# Substitutions in a Minibinder Against a Methanobrevibacter Ferredoxin-Type Protein

The target is a 4Fe-4S ferredoxin-type domain-containing protein from Methanobrevibacter.

Target sequence: MNDLKDYLKRRGVSKVGFADVDGLANEFVDLPNGISLVLKLPKKAMYYIDQEDYKSYWNCFHSKIAELTEISLKGEEYIKNLGYDAFALTMQRNECDMKKLLSILPYKTIATKSGMGWIGRSALFVTPEYGSMVALGGILTDMPLEFGTPITDSQCDDCENCQKACPVGAINPQKWNDRLNREDIIDIDACFEYIMDQYKNGLGCTKCMCECKLTQAYLKGK

Starting binder: MEELLEKIEEYGEMLEILFGGPSDLFEEIVEEVENNEDISEEELEERLDEVKEELHDTFEMYFDYF

The two are predicted to dock like this:
Amino acid sequence: MNDLKDYLKRRGVSKVGFADVDGLANEFVDLPNGISLVLKLPKKAMYYIDQEDYKSYWNCFHSKIAELTEISLKGEEYIKNLGYDAFALTMQRNECDMKKLLSILPYKTIATKSGMGWIGRSALFVTPEYGSMVALGGILTDMPLEFGTPITDSQCDDCENCQKACPVGAINPQKWNDRLNREDIIDIDACFEYIMDQYKNGLGCTKCMCECKLTQAYLKGK
Amino acid sequence: MEELLEKIEEYGEMLEILFGGPSDLFEEIVEEVENNEDISEEELEERLDEVKEELHDTFEMYFDYF
Repeated sequence: MNDLKDYLKRRGVSKVGFADVDGLANEFVDLPNGISLVLKLPKKAMYYIDQEDYKSYWNCFHSKIAELTEISLKGEEYIKNLGYDAFALTMQRNECDMKKLLSILPYKTIATKSGMGWIGRSALFVTPEYGSMVALGGILTDMPLEFGTPITDSQCDDCENCQKACPVGAINPQKWNDRLNREDIIDIDACFEYIMDQYKNGLGCTKCMCECKLTQAYLKGK
Repeated sequence: MEELLEKIEEYGEMLEILFGGPSDLFEEIVEEVENNEDISEEELEERLDEVKEELHDTFEMYFDYF
């Protein structure tokens, strides 16, 4: 247990959590335990946004996705070497339809069930430490794990910064809880159409992430 | 017609940014358009809709993963 977390942190993960996900992905992978991997985006990513250099921002983000992919595969190998089964949740896999699997068991769901954060008003995953400046990954396993305590409701309190900052008003007043669909909290189609219209400006809207109080705290401190 | 062809290039740039590289679907669509000199505006719009749907799916994937 501690050895696995220590291993994953030495590989560069910012947060690791464990969740009971039994039965949620059985159609694809029959493994009951989830490992949530959180990797913070570096503060320099904000510099690219400040310069309206969204291509560099996205390159930075893709680099973090590549790190998570490698870490998840190494974590799978580590667990298998201990004698358990494991399955890294990465789009590189062809043993099943990964797009469909992740649509029914998103990284966000493993993360909230592990107690590492919640879904903000923005529909982005939010951590106390990094706000929504994170990338997520996951591993499924039958290795016995000590699960965290699930977070089932938004902890955004009274903050409406992301909602007010949205250029197209896509964020609904309804705060997240674990019984809602994404469509209940954000009009993603309106958001998508806005980004398509802004293509000439480097495909850049990160206003909801940037205006989050916890993101601002991350940028000011650590 | 020229406006529609310009959109294909713009959508390709967005796929490059979102995926970090070209997609197989986009490359197939571009090749089909380039090999069909008599492609109608209706056919080209259909191909653009397919590219836009791929962009939408990619956007949702990144939104869901974050």

All structures and binding outcomes here were computed rather than measured.

## L55F + D57E + F63L

The L55F + D57E + F63L variant lost predicted strength against the starting design, which remained the current lead. All three sites lay in binder helix 3. F55 kept leucine's contacts with target F192 and M196, and E57 gained a salt bridge to target K99. L63 gave up the ring's contacts with target A123, L124 and I186, but the loss could not be assigned to one substitution.

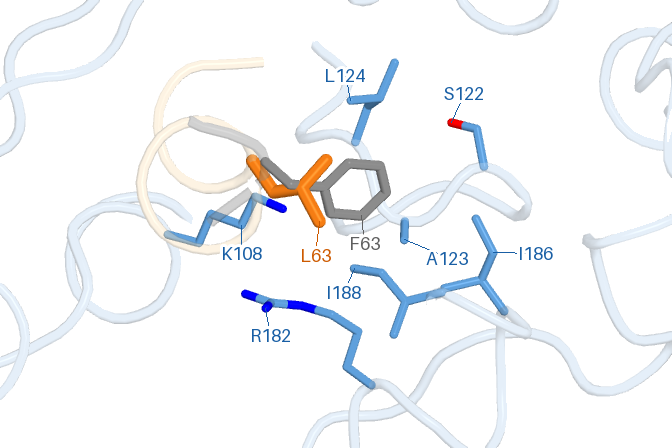
F63L near target A123, L124, I186 and I188, with the old side chain gray, the new one orange and target residues blue. Only one of the repeated predictions is pictured each time, with dashes for its possible hydrogen bonds; some don't hold up in repeat predictions, and the text doesn't count them.

## L55M + F66V

Engineered into the current lead, L55M + F66V preserved predicted binding and was not adopted. Flexible, nonpolar methionine lay against target F192 and M196 as leucine had. At the binder's C-terminus, valine held target F61 but lost target I65, suggesting that a ring was dispensable there.

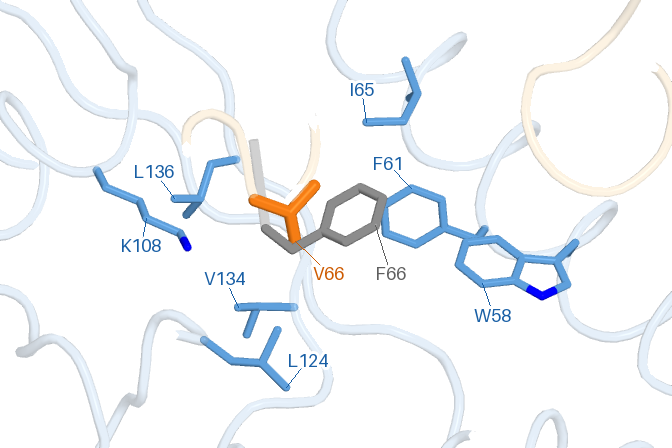
F66V near target F61 and I65.

## D57E + Y65H

With D57E + Y65H in place, the binder was expected to bind about as well, so the lead stood. The longer E57 again reached target K99. H65 retained tyrosine's contacts with target L102 and Y107, touched P106 and hydrogen-bonded to the L102 backbone. These additions brought no net benefit.

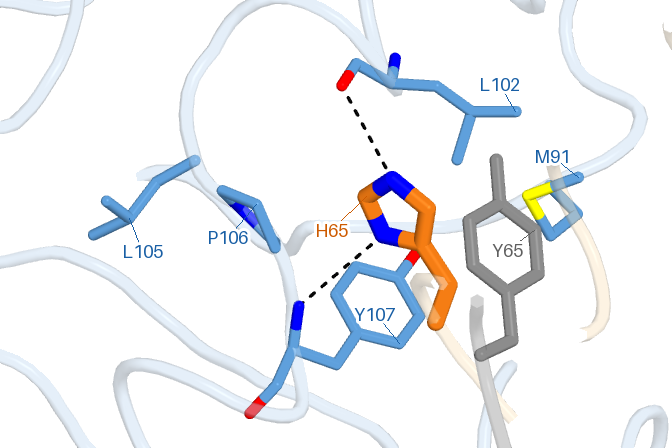
Y65H beside target L102, P106 and Y107.

## H56K + F63M

The computed outcome for H56K + F63M was a wash, leaving the lead unchanged. K56 replaced a hydrogen bond to target D189 with a salt bridge. M63 kept target I188 and the backbone hydrogen bond to K108 but lost A123, L124 and I186. Leucine had shed the same contacts, so their absence alone was unlikely to explain the first variant's decline.

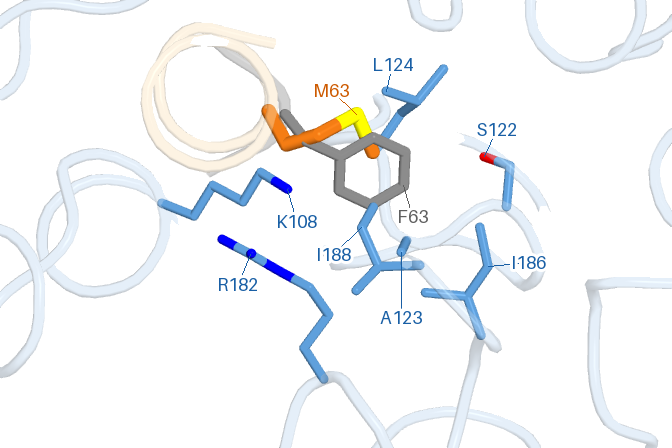
F63M among target K108, A123, L124, I186 and I188.

## M14F + L18F

For M14F + L18F, the predicted call was no difference, and neither helix 1 substitution was kept. F14 added target F192 and I195 to methionine's partners, M196 and Y199. F18 stayed against target W58 and also reached Y199. Covering more hydrophobic surface was apparently not enough.

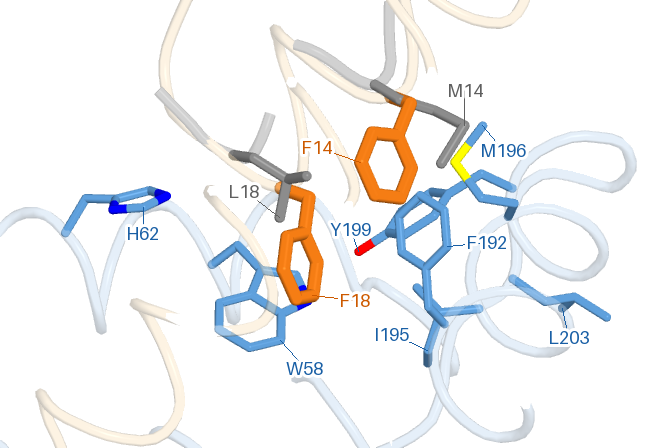
M14F and L18F near target W58, F192, I195, M196 and Y199.

## L55S + F59R

The L55S + F59R variant lost a great deal of predicted strength and was discarded. Binder L55 and F59 had together covered target I188, C191, F192, I195 and M196. Serine offers little nonpolar surface, and arginine would bring a charge into this greasy patch. That mismatch was a plausible cause, but the variant could not be placed reliably on the target, so its contacts were unknown.

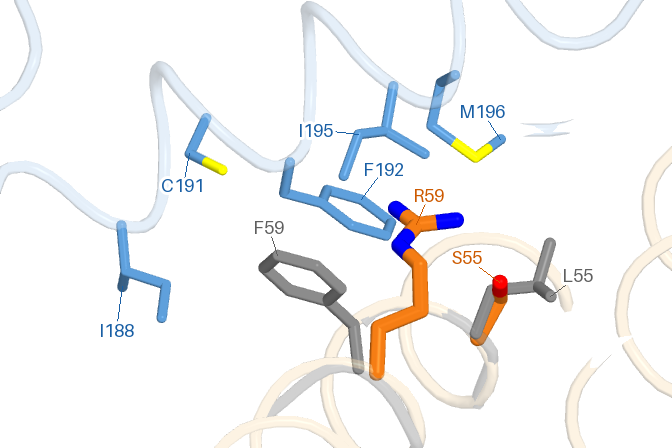
L55S and F59R laid onto the earlier pose, beside target I188, C191, F192, I195 and M196.

## K52Y + L55Y + D64F

Introducing K52Y + L55Y + D64F loosened predicted binding, and the lead stayed. Y52 and Y55 both touched target F192, but position 52 lost its salt bridge to target E193 and position 55 lost M196. F64 traded a salt bridge with target R182 for contact with P106. Removing charge pairs may have cost more than the rings returned.

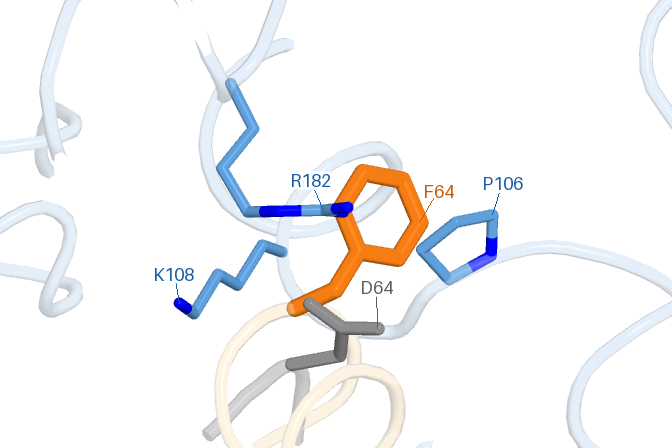
D64F near target P106 and R182.

## E10Q + H56K

With E10Q + H56K, the binder was expected to hold the target about equally well, and neither was retained. Q10 settled against target Y199, which glutamate had only grazed. K56 again paired with target D189 while touching F192. Histidine and lysine both seemed adequate partners for that aspartate.

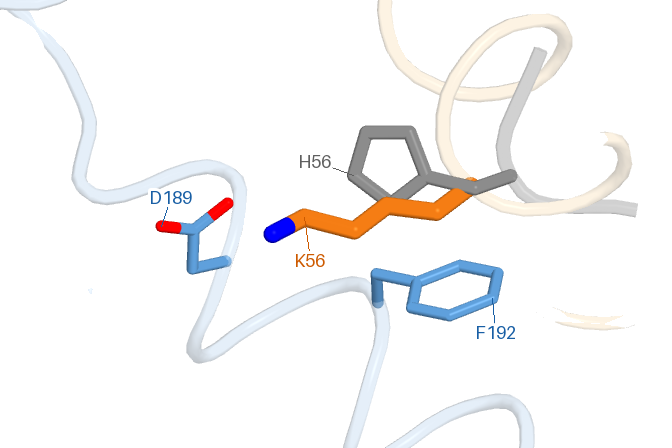
H56K beside target D189 and F192.

## E32L + K52R + M61F

The modelled result of E32L + K52R + M61F was a draw, so the lead held. Position 32, in binder helix 2, made no lasting target contact as either residue. R52 conserved the positive charge and the bridge to target E193, shifting its packing from F192 to M196. Binder F61 reached target M91, where methionine had lacked a steady partner.

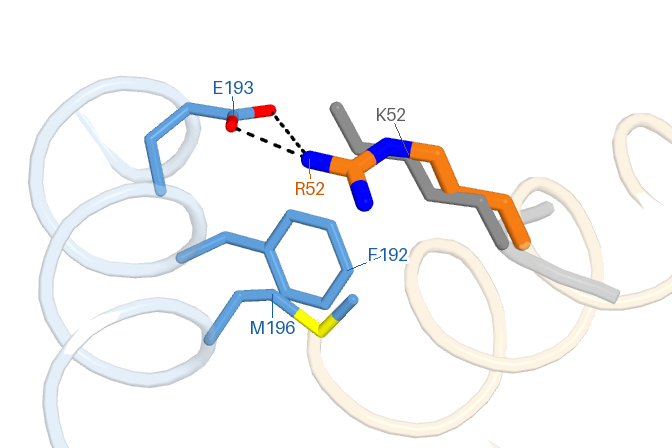
K52R near target F192, E193 and M196.

## L55M + E60K + F66Q

The L55M + E60K + F66Q variant gained predicted strength and became the current lead. M55 kept target F192 and M196. K60 exchanged a salt bridge with target R182 for one with D189 and lay against I188, although it now faced R182 with a like charge. Q66 kept target F61, lost I65 and hydrogen-bonded to the target L136 backbone, which a phenylalanine side chain cannot do.

Since L55M had appeared in a neutral variant, positions 60 and 66 were the likelier contributors, though neither was tested alone.

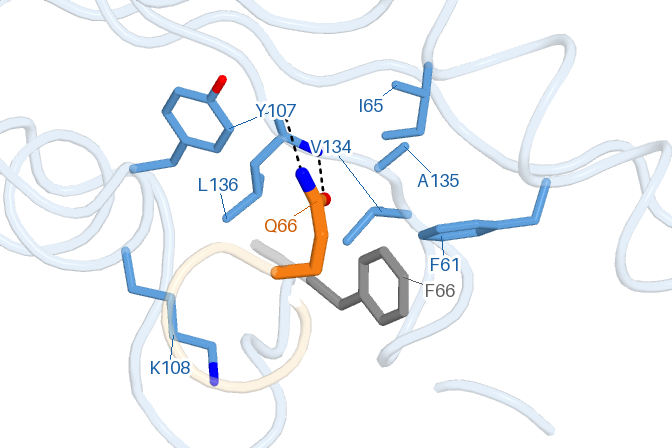
F66Q near target F61, I65 and L136.

## L18M + F63Y

Built into the new lead, L18M + F63Y left predicted binding about level and was not carried forward. M18 kept target W58 and swapped Y199 for I195. Y63 preserved the ring's contacts with target A123, L124, I186 and I188 and added a hydrogen bond to the S122 backbone. The site seemed to accommodate a hydroxyl without clearly rewarding it.

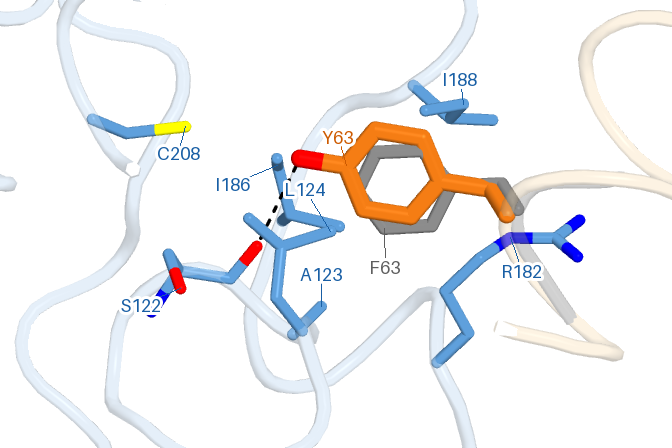
F63Y among target S122, A123, L124, I186 and I188.

## E13P + F59L

With E13P + F59L, the binder was expected to bind far worse, and both were dropped. The pose shifted: L59 lost target I188 and C191 and moved toward M196 and Y199. P13 touched target K200, whereas glutamate had skimmed target K55. Proline lacks the backbone NH that a helix needs, so either a distorted helix 1 or the missing ring could have been responsible.

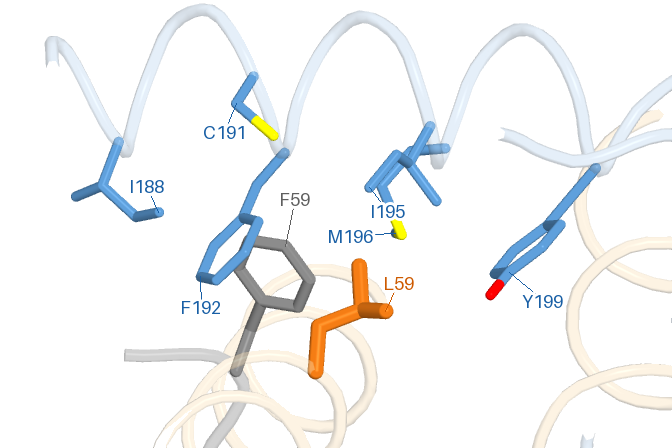
F59L near target I188, C191, F192, I195, M196 and Y199.

## D64E + Q66W

Against the current lead, D64E + Q66W was a predicted loss and was set aside. Despite keeping its charge, E64 lost the salt bridge to target R182. W66 left target F61 and the L136 backbone for I119, N181, R182 and I185. The bulky indole may have displaced the binder's C-terminal end, as binder Y65 also lost target Y107.

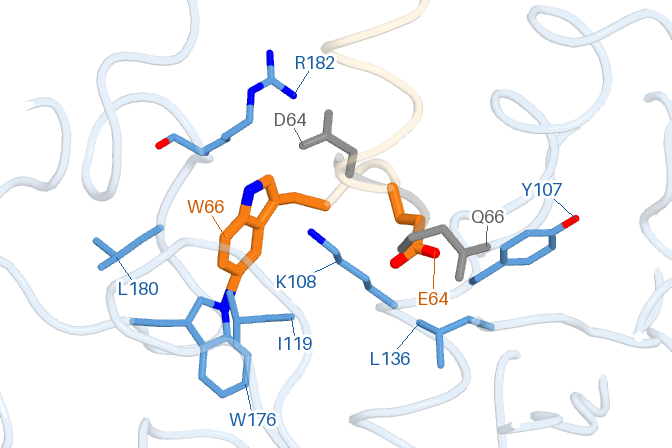
Q66W and D64E, with the old binder laid onto the new pose, near target Y107, I119, L136 and R182.

## F59Y + K60L

For F59Y + K60L, the computed verdict was no change, and the lead was retained. Y59 matched phenylalanine's contacts with target I188, C191, F192 and I195. L60 rested against target R182 and I188, giving up both the attraction to D189 and the repulsion from R182. A positive charge at position 60 therefore seemed optional.

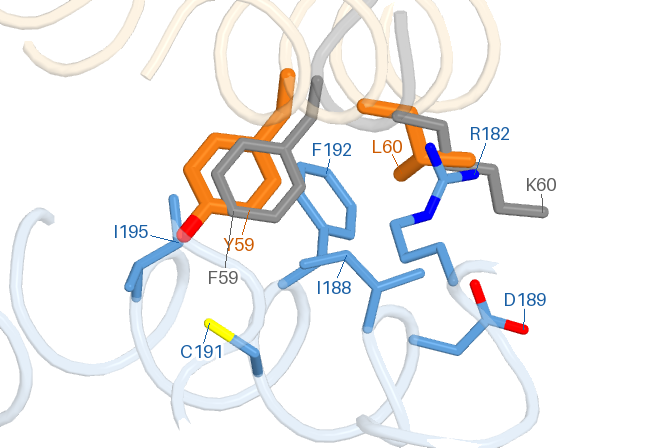
F59Y and K60L near target R182, I188, D189 and F192.

## F19Q + Y65Q

The F19Q + Y65Q variant bound more strongly in the prediction and took over as lead. Position 19 only brushed target H62 before and after. As the pose shifted, binder Q65 left target M91, L101 and L102, kept Y107 and met target I65. It hydrogen-bonded to the target L136 backbone through both its side chain and its main chain. This polar anchoring plausibly helped, although F19Q could not be excluded.

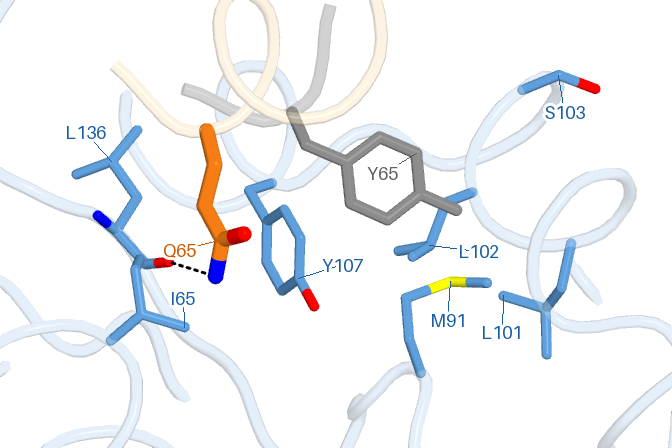
Y65Q near target I65, L102, Y107 and L136.

## K60E + Q65P

Placed in this lead, K60E + Q65P sharply weakened predicted binding and was rejected. E60 regained the bridge to target R182 but put a negative charge near D189. P65, with neither an amide side chain nor a backbone NH, lost the hydrogen bonds to target L136 and only grazed K108. The pose moved, and both substitutions may have contributed.

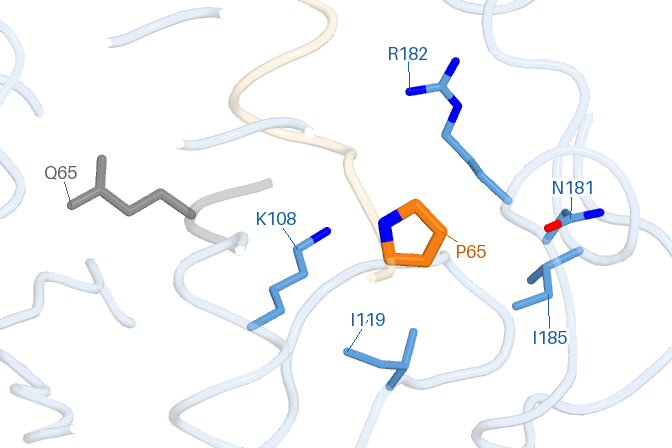
Q65P, with the old binder laid onto the new pose, near target K108 and R182.

## E13S + F59Y

With E13S + F59Y, the binder was expected to bind better, and this became the current lead. S13, like glutamate, hardly engaged the target, and Y59 kept phenylalanine's partners. Nearby, binder E10 gained a salt bridge to target K200, and binder M14 also reached that lysine. F59Y had earlier been neutral alongside K60L, and the substituted residues' own contacts did not explain the gain.

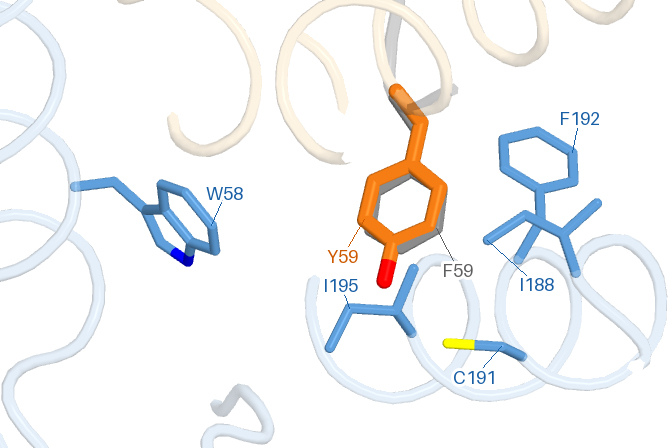
F59Y against target I188, C191, F192 and I195.

## H56K + K60E + Q65V

The predicted outcome for H56K + K60E + Q65V was a large loss, so the lead stood. K56 paired with target D189, as in earlier neutral variants. E60 again bridged to target R182 while sitting close to D189. In a shifted pose, V65 abandoned target L136 for the region around I119, A123 and N181, and binder F63 lost its backbone bond to target K108. Both variants replacing Q65 also carried K60E, so those effects remained entangled.

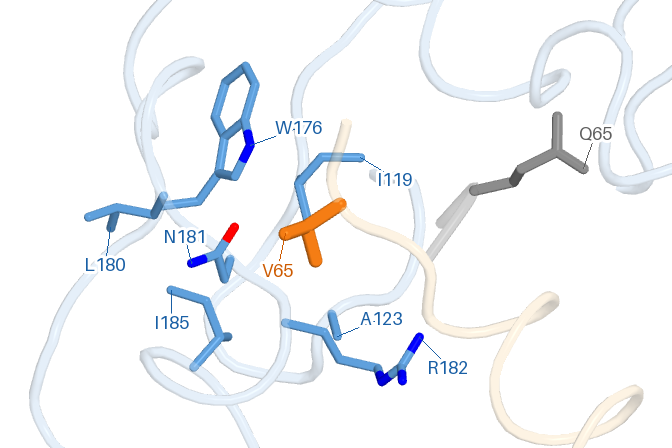
Q65V, with the old binder laid onto the new pose, near target I119, A123, N181 and R182.

## What the Predictions Favor

The best design carried E13S + F19Q + L55M + F59Y + E60K + Y65Q + F66Q. It was predicted to bind far better than the starting design, with a confidently modelled interface.

Final binder: MEELLEKIEEYGSMLEILQGGPSDLFEEIVEEVENNEDISEEELEERLDEVKEEMHDTYKMYFDQQ

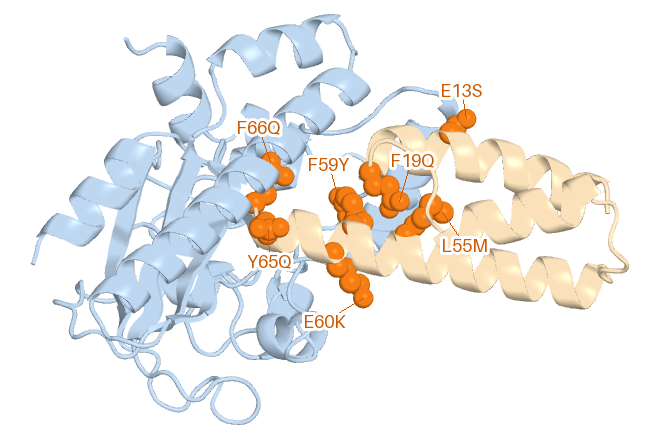
The final complex, with the target pale blue, the binder pale orange and side chains that differ from the start as orange spheres.

Binder helix 3 carried most of the interface, while M14, I17 and L18 in helix 1 met the surface around target Y199. The predictions favored phenylalanine or tyrosine at binder position 59, against target I188, C191, F192 and I195, with leucine or methionine at 55. An aromatic ring at 63 covered target A123, L124 and I186, although methionine was tolerated.

Around this nonpolar center, the predictions favored a basic residue at binder position 52 for target E193, histidine or lysine at 56 for D189, aspartate at 64 for R182, and lysine or leucine at 60. Glutamines at 65 and 66 accompanied gains and ended up hydrogen-bonded to the backbone of the target strands at L136 and F125.

Although substitutions were always tested in combination, the predictions argued against serine or aromatic rings at 55, arginine or leucine at 59, prolines within the helices, tryptophan at 66, replacing D64, and restoring glutamate at 60 while removing Q65.